Q: The target is acylphosphatase from Ruminococcus: MLTKRKTIRRAYRFYGRVQAVGFRWQARTAAQHYGATGWVRNEYDDSVSMEIQATADVIDEVIAAIRRGTYIRIDRMEVRELATDPEERGFRVRY

The starting minibinder is: MSALDRFAEKSLRRFRRMLRSGAIDPRDGTIVVFFRQSPDYELAVTLRADPSGRISVERRRIDYADR

A: All structures and binding changes here come from computer predictions, not measurements.

Q: The first step is R48Q, in the binder's second strand, where R48 has no lasting contact with the target. Does it damage binding?

A: It does; predicted binding suffers. Q48 makes no lasting contact either, and binder R17 gains a salt bridge with target D60, so the contacts don't explain the loss. The starting design remains the template, the best so far, on which mutations are made.

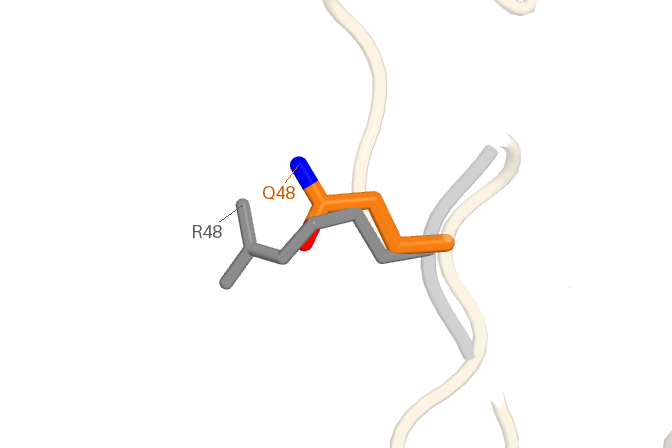
R48Q, with no target residue near enough to draw; close-ups show the old side chain gray, the new one orange and target residues blue. Here and below, any dashes link polar atoms that lie close in one sampled model; the text goes by what most predictions agree on, which may be fewer bonds.

Q: Binder E42, in the same strand, forms a salt bridge with target R80. Would you expect E42Q to help engagement?

A: No, it should hinder it. Q42 hydrogen-bonds to R80, and binder A23 loses contact with target D60. A neutral amide probably holds arginine less well than a carboxylate does.

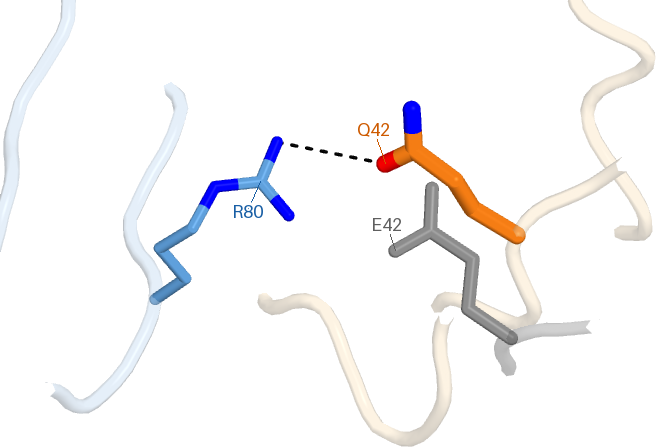
E42Q with target R80.

Q: Could replacing that salt bridge through E42W cost the binder some grip?

A: No, the predicted grip stays about the same. The binder adopts another pose, with W42 against target I74 and D75, which may offset the lost bridge. The template is unchanged.

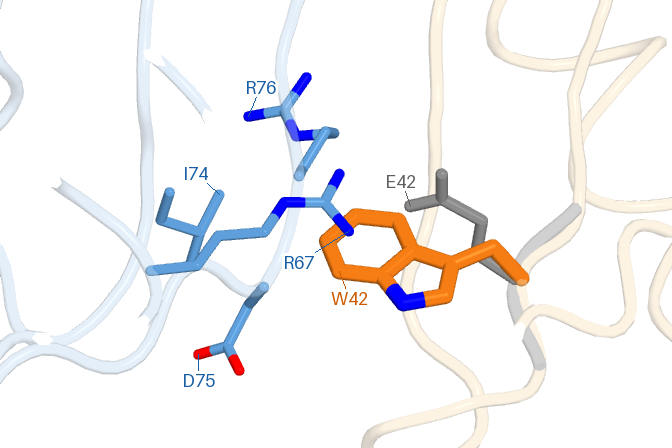
E42W with target R67, I74, D75 and R76, the old binder overlaid on the new pose.

Q: A23, in the loop after the binder's first helix, rests against target D60 and I63. Is A23V bad news for binding?

A: Yes, the prediction is worse. V23 keeps I63 but not D60. Binder T30 gains a backbone hydrogen bond with target D75, while binder V33 loses target V79. The branched side chain may fit poorly against the target helix.

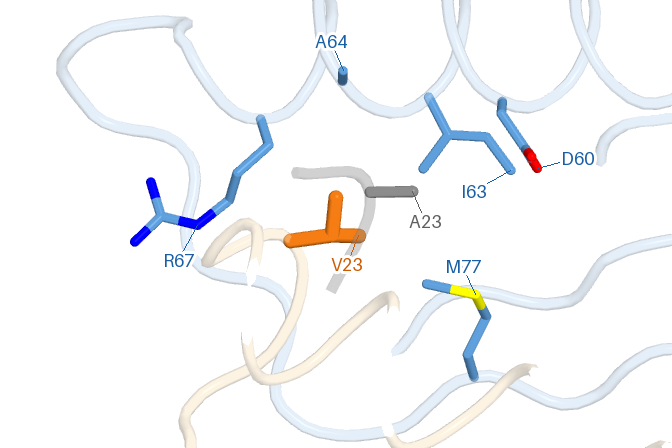
A23V with target D60, I63, A64, R67 and M77.

Q: F34, in the binder's first strand, lies against target E78 and R80 and pairs its backbone with V79. Does F34R damage binding?

A: It does; predicted binding suffers badly. No reliable pose emerges. A positive charge beside target R80 may be responsible.

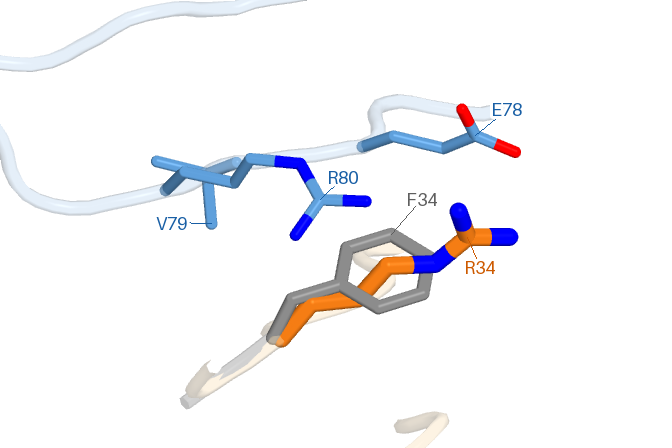
F34R overlaid on the earlier pose, with target E78, V79 and R80.

Q: S21, in the binder's first helix, only grazes target D60 and A64. Should S21Y help?

A: No, it should hinder engagement. Y21 finds no stable partner, and binder G22 loses its backbone hydrogen bond to target R67. The large ring may unsettle the neighboring loop.

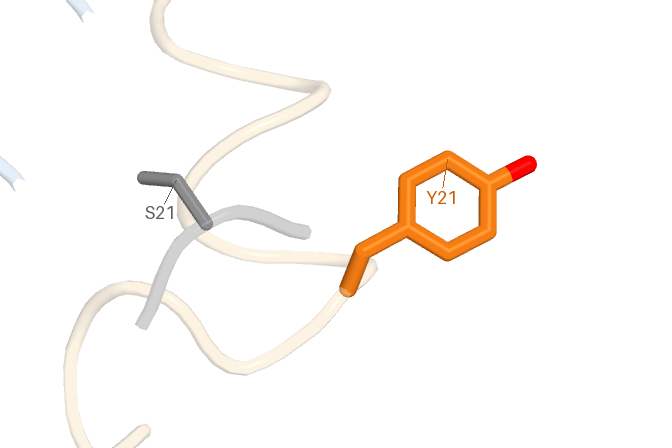
S21Y, the old binder overlaid on the new pose, with no target residue near enough to draw.

Q: Binder loop residue I24 leans on target M77. Could I24V loosen the grip?

A: No, the predicted grip tightens. V24 only brushes target R67 and M77, so added contact isn't the explanation; a smaller side chain may let the loop settle. I24V joins the template.

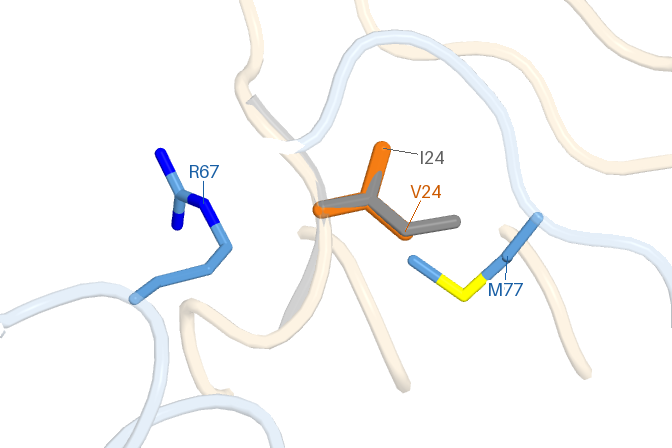
I24V with target R67 and M77.

Q: Binder T30, just before the first strand, touches target R76 and shares a backbone hydrogen bond with M77. Is T30I bad news?

A: Yes, predicted binding is weaker. I30 keeps both contacts, leaving the loss unexplained, and the template keeps threonine.

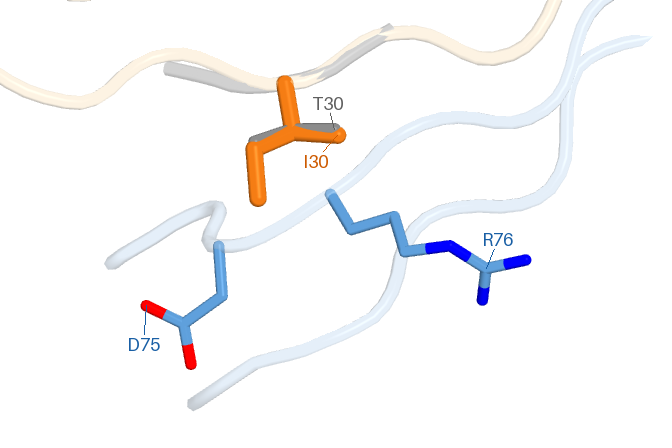
T30I with target D75 and R76.

Q: D25, in the binder's loop, forms a salt bridge with target R67. Does D25P damage binding?

A: It does, heavily, in the model. P25 still touches R67 but cannot pair with its charge. Proline also restricts the backbone, which may distort the loop.

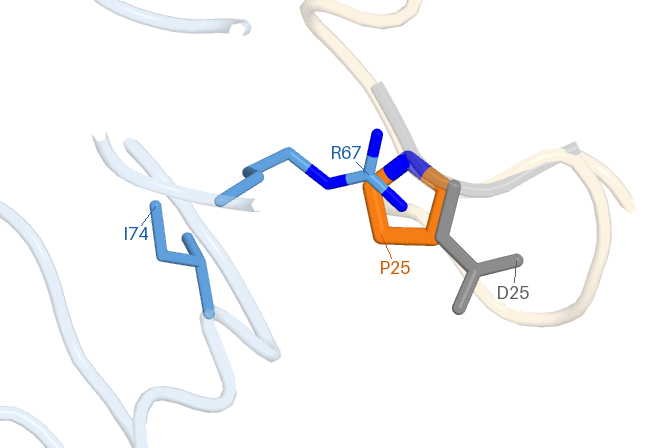
D25P with target R67 and I74.

Q: Back at binder A23, against target D60 and I63, would you expect A23W to help?

A: No, it should hinder engagement severely. The prediction yields no trustworthy pose, probably because tryptophan is too large for this spot.

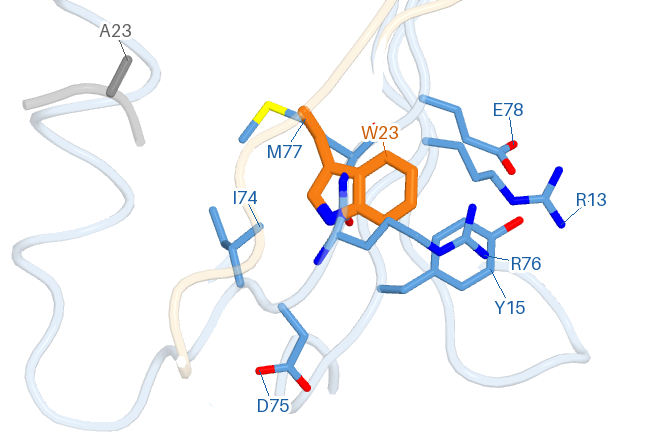
A23W overlaid on the earlier pose, with target R13, Y15 and I74 through E78.

Q: With V24 in the template, binder E42 still pairs with target R80. Could E42W cost some grip now?

A: Yes, the predicted grip loosens. The pose changes again, and W42 touches only target I74. This time the new contact apparently fails to repay the lost bridge.

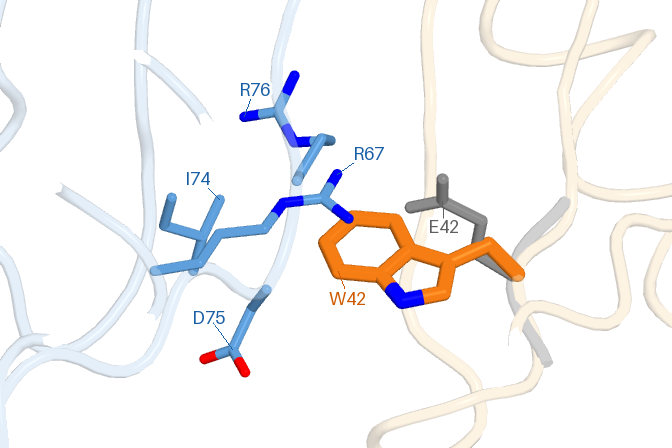
E42W with target R67, I74, D75 and R76, the old binder overlaid on the new pose.

Q: Is A23V bad news on this template, where A23 still meets target D60 and I63?

A: Yes, very bad news in the prediction. V23 keeps I63 and makes a backbone hydrogen bond to target R67, but D60 is lost, as is binder D25's salt bridge with R67. Both larger residues tried here suggest there is little room.

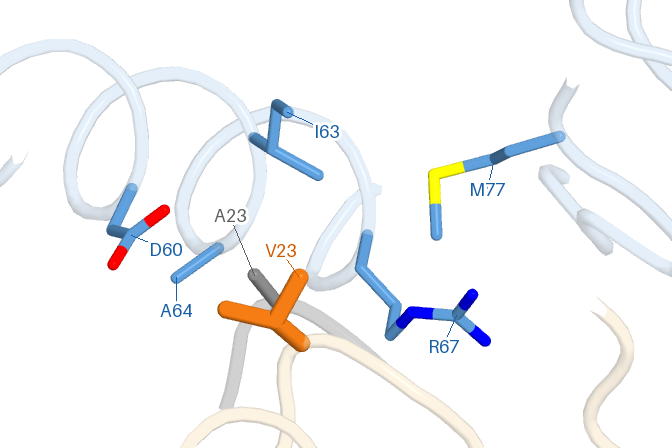
A23V with target D60, I63, A64, R67 and M77.

Q: E42D shortens the binder side chain that pairs with target R80. Does it damage binding?

A: It does; predicted binding suffers, although D42 keeps the salt bridge. Charge alone seems insufficient, and glutamate's longer reach may give better geometry.

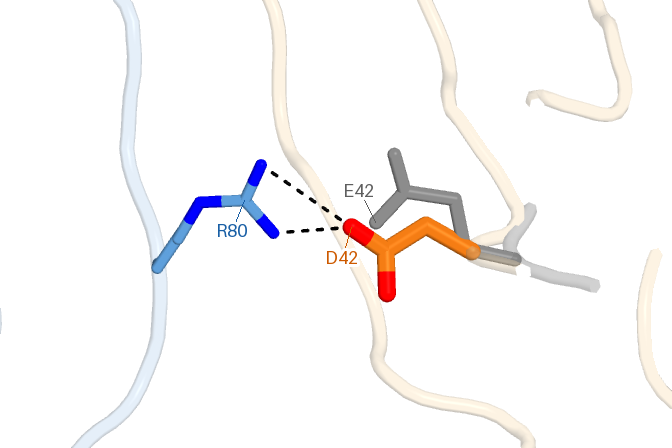
E42D with target R80.

Q: Should F34Q help, replacing the binder ring that lies on target E78 and R80 while its backbone pairs with V79?

A: No, predicted engagement is about the same. Q34 makes backbone bonds with target M77 and V79, and the strand pairing slides: binder V32 gains D75 and R76, and V33 gains M77, while T30 loses R76 and M77, and I31 loses M77. The ring seems dispensable if the strand can pair anew. The template keeps F34.

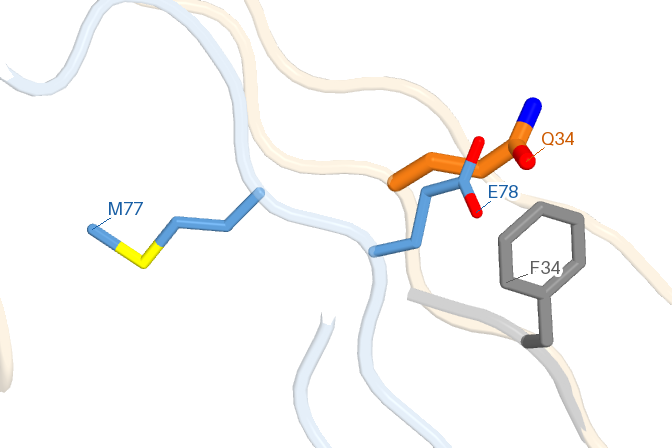
F34Q with target M77 and E78, the old binder overlaid on the new pose.

Q: Binder V24 only brushes target R67 and M77. Could V24A cost some grip?

A: No, the modelled grip holds about level. A24 makes a backbone hydrogen bond to R67. Bulk seems unnecessary here, but shrinking further brings no clear gain, so V24 stays.

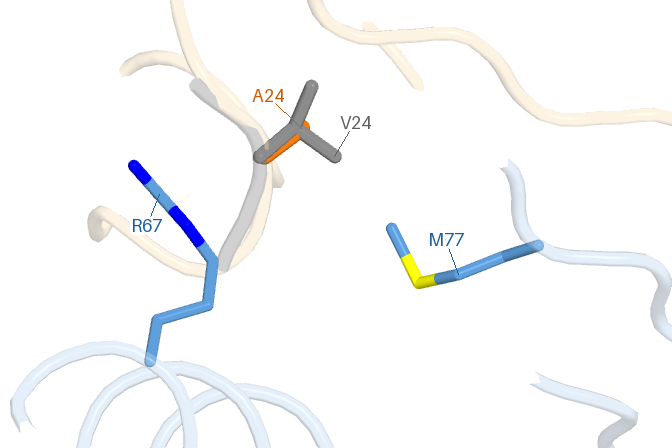
V24A with target R67 and M77.

Q: R14, in the binder's first helix, forms a salt bridge with target E81 but sits near the like charge of target R10. Is R14E bad news?

A: No, it's good news for predicted binding. E14 gives up E81 and pairs with R10. Turning repulsion into attraction probably accounts for the gain, and R14E joins the template.

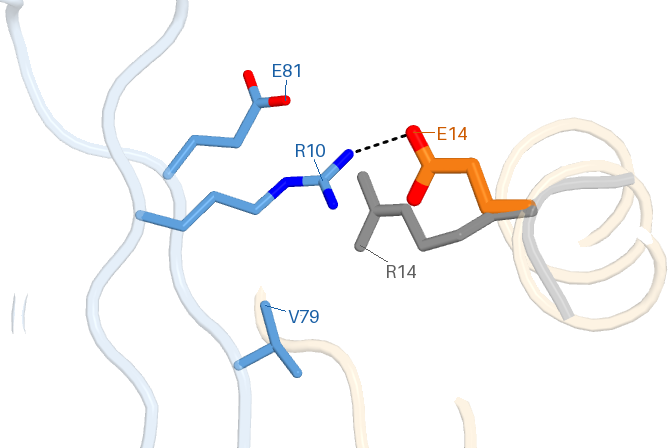
R14E with target R10, V79 and E81.

Q: Binder T30 now has backbone bonds with target D75 and M77 and touches R76. Does T30I damage binding on this template?

A: It doesn't; predicted binding improves. I30 nestles against target I74, D75 and M77. Binder I31 takes over the backbone bonds to D75 and M77, giving up its packing against M77 and V79, and binder V32 loses its bond to M77. Binder D28 gains a salt bridge with target R67.

Isoleucine probably suits the hydrophobic I74 and M77 once the strand shifts. The earlier attempt, without E14, showed no such shift, so the benefit appears to depend on context. T30I joins the template.

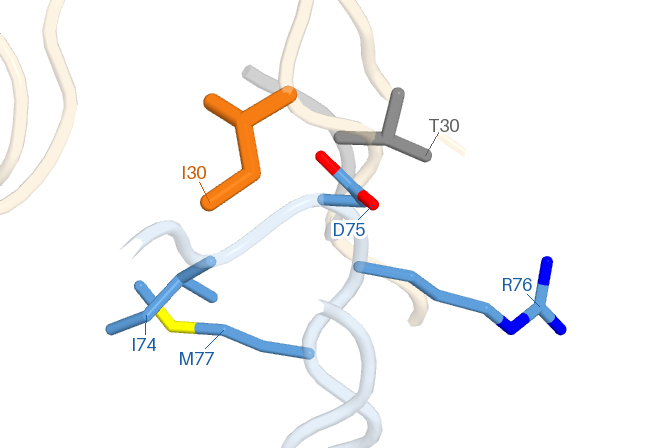
T30I with target I74, D75, R76 and M77.

Q: G29, in the binder's loop, just skims target D75. Would you expect G29H to help?

A: No, predicted engagement seems unaffected. H29 also only skims D75, apparently adding little, so G29 stays.

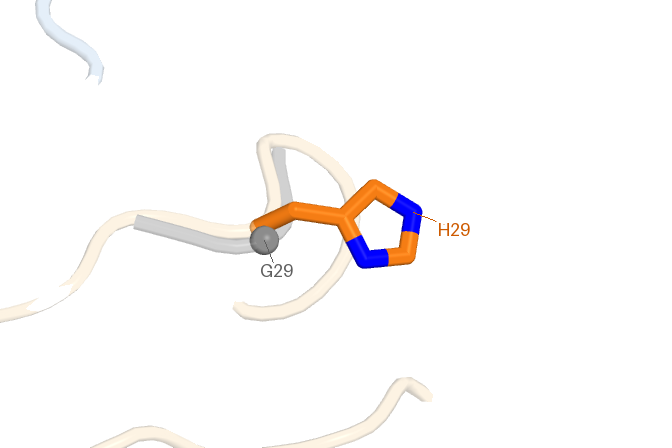
G29H, with no target residue near enough to draw.

Q: Which design is best overall?

A: The one carrying R14E, I24V and T30I. It has a confidently modelled interface and is predicted to bind far better than the start: MSALDRFAEKSLREFRRMLRSGAVDPRDGIIVVFFRQSPDYELAVTLRADPSGRISVERRRIDYADR

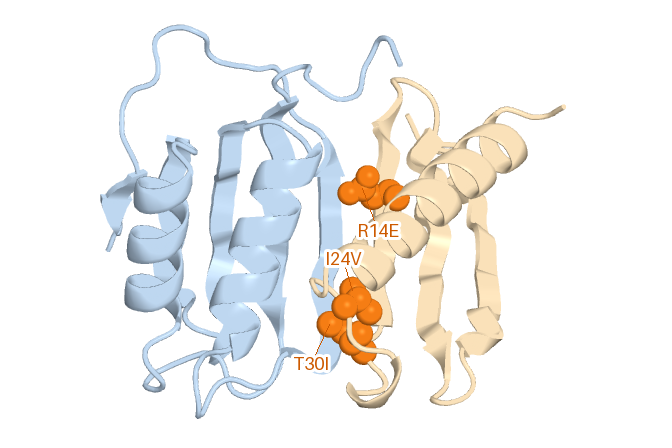
The final complex, target pale blue and binder pale orange, with side chains that differ from the start as orange spheres.

Q: What does this target want from a binder?

A: The predictions favor a strand that pairs with the target's backbone at D75, M77 and V79, here through binder I31, V33 and F35. Hydrophobic side chains cover that stretch: binder I30 meets I74 and M77, M18 and V32 meet M77, F34 meets V79, and F35 lies on E78 and R80. Isoleucine at 30 is favored only with the shifted pairing.

Around the strand, they favor acids facing the target's arginines: binder E14 for R10, D25 and D28 for R67, and E42 for R80, where glutamate beats aspartate and glutamine. Binder K10 pairs with target E81. Against the target helix, they favor a compact loop, with G22 bonding to R67, alanine at 23 beside D60 and I63, and valine or alanine at 24.

They disfavor bulk at binder positions 21 and 23, proline at 25, and arginine at 14 or 34, near the target's own positive charges.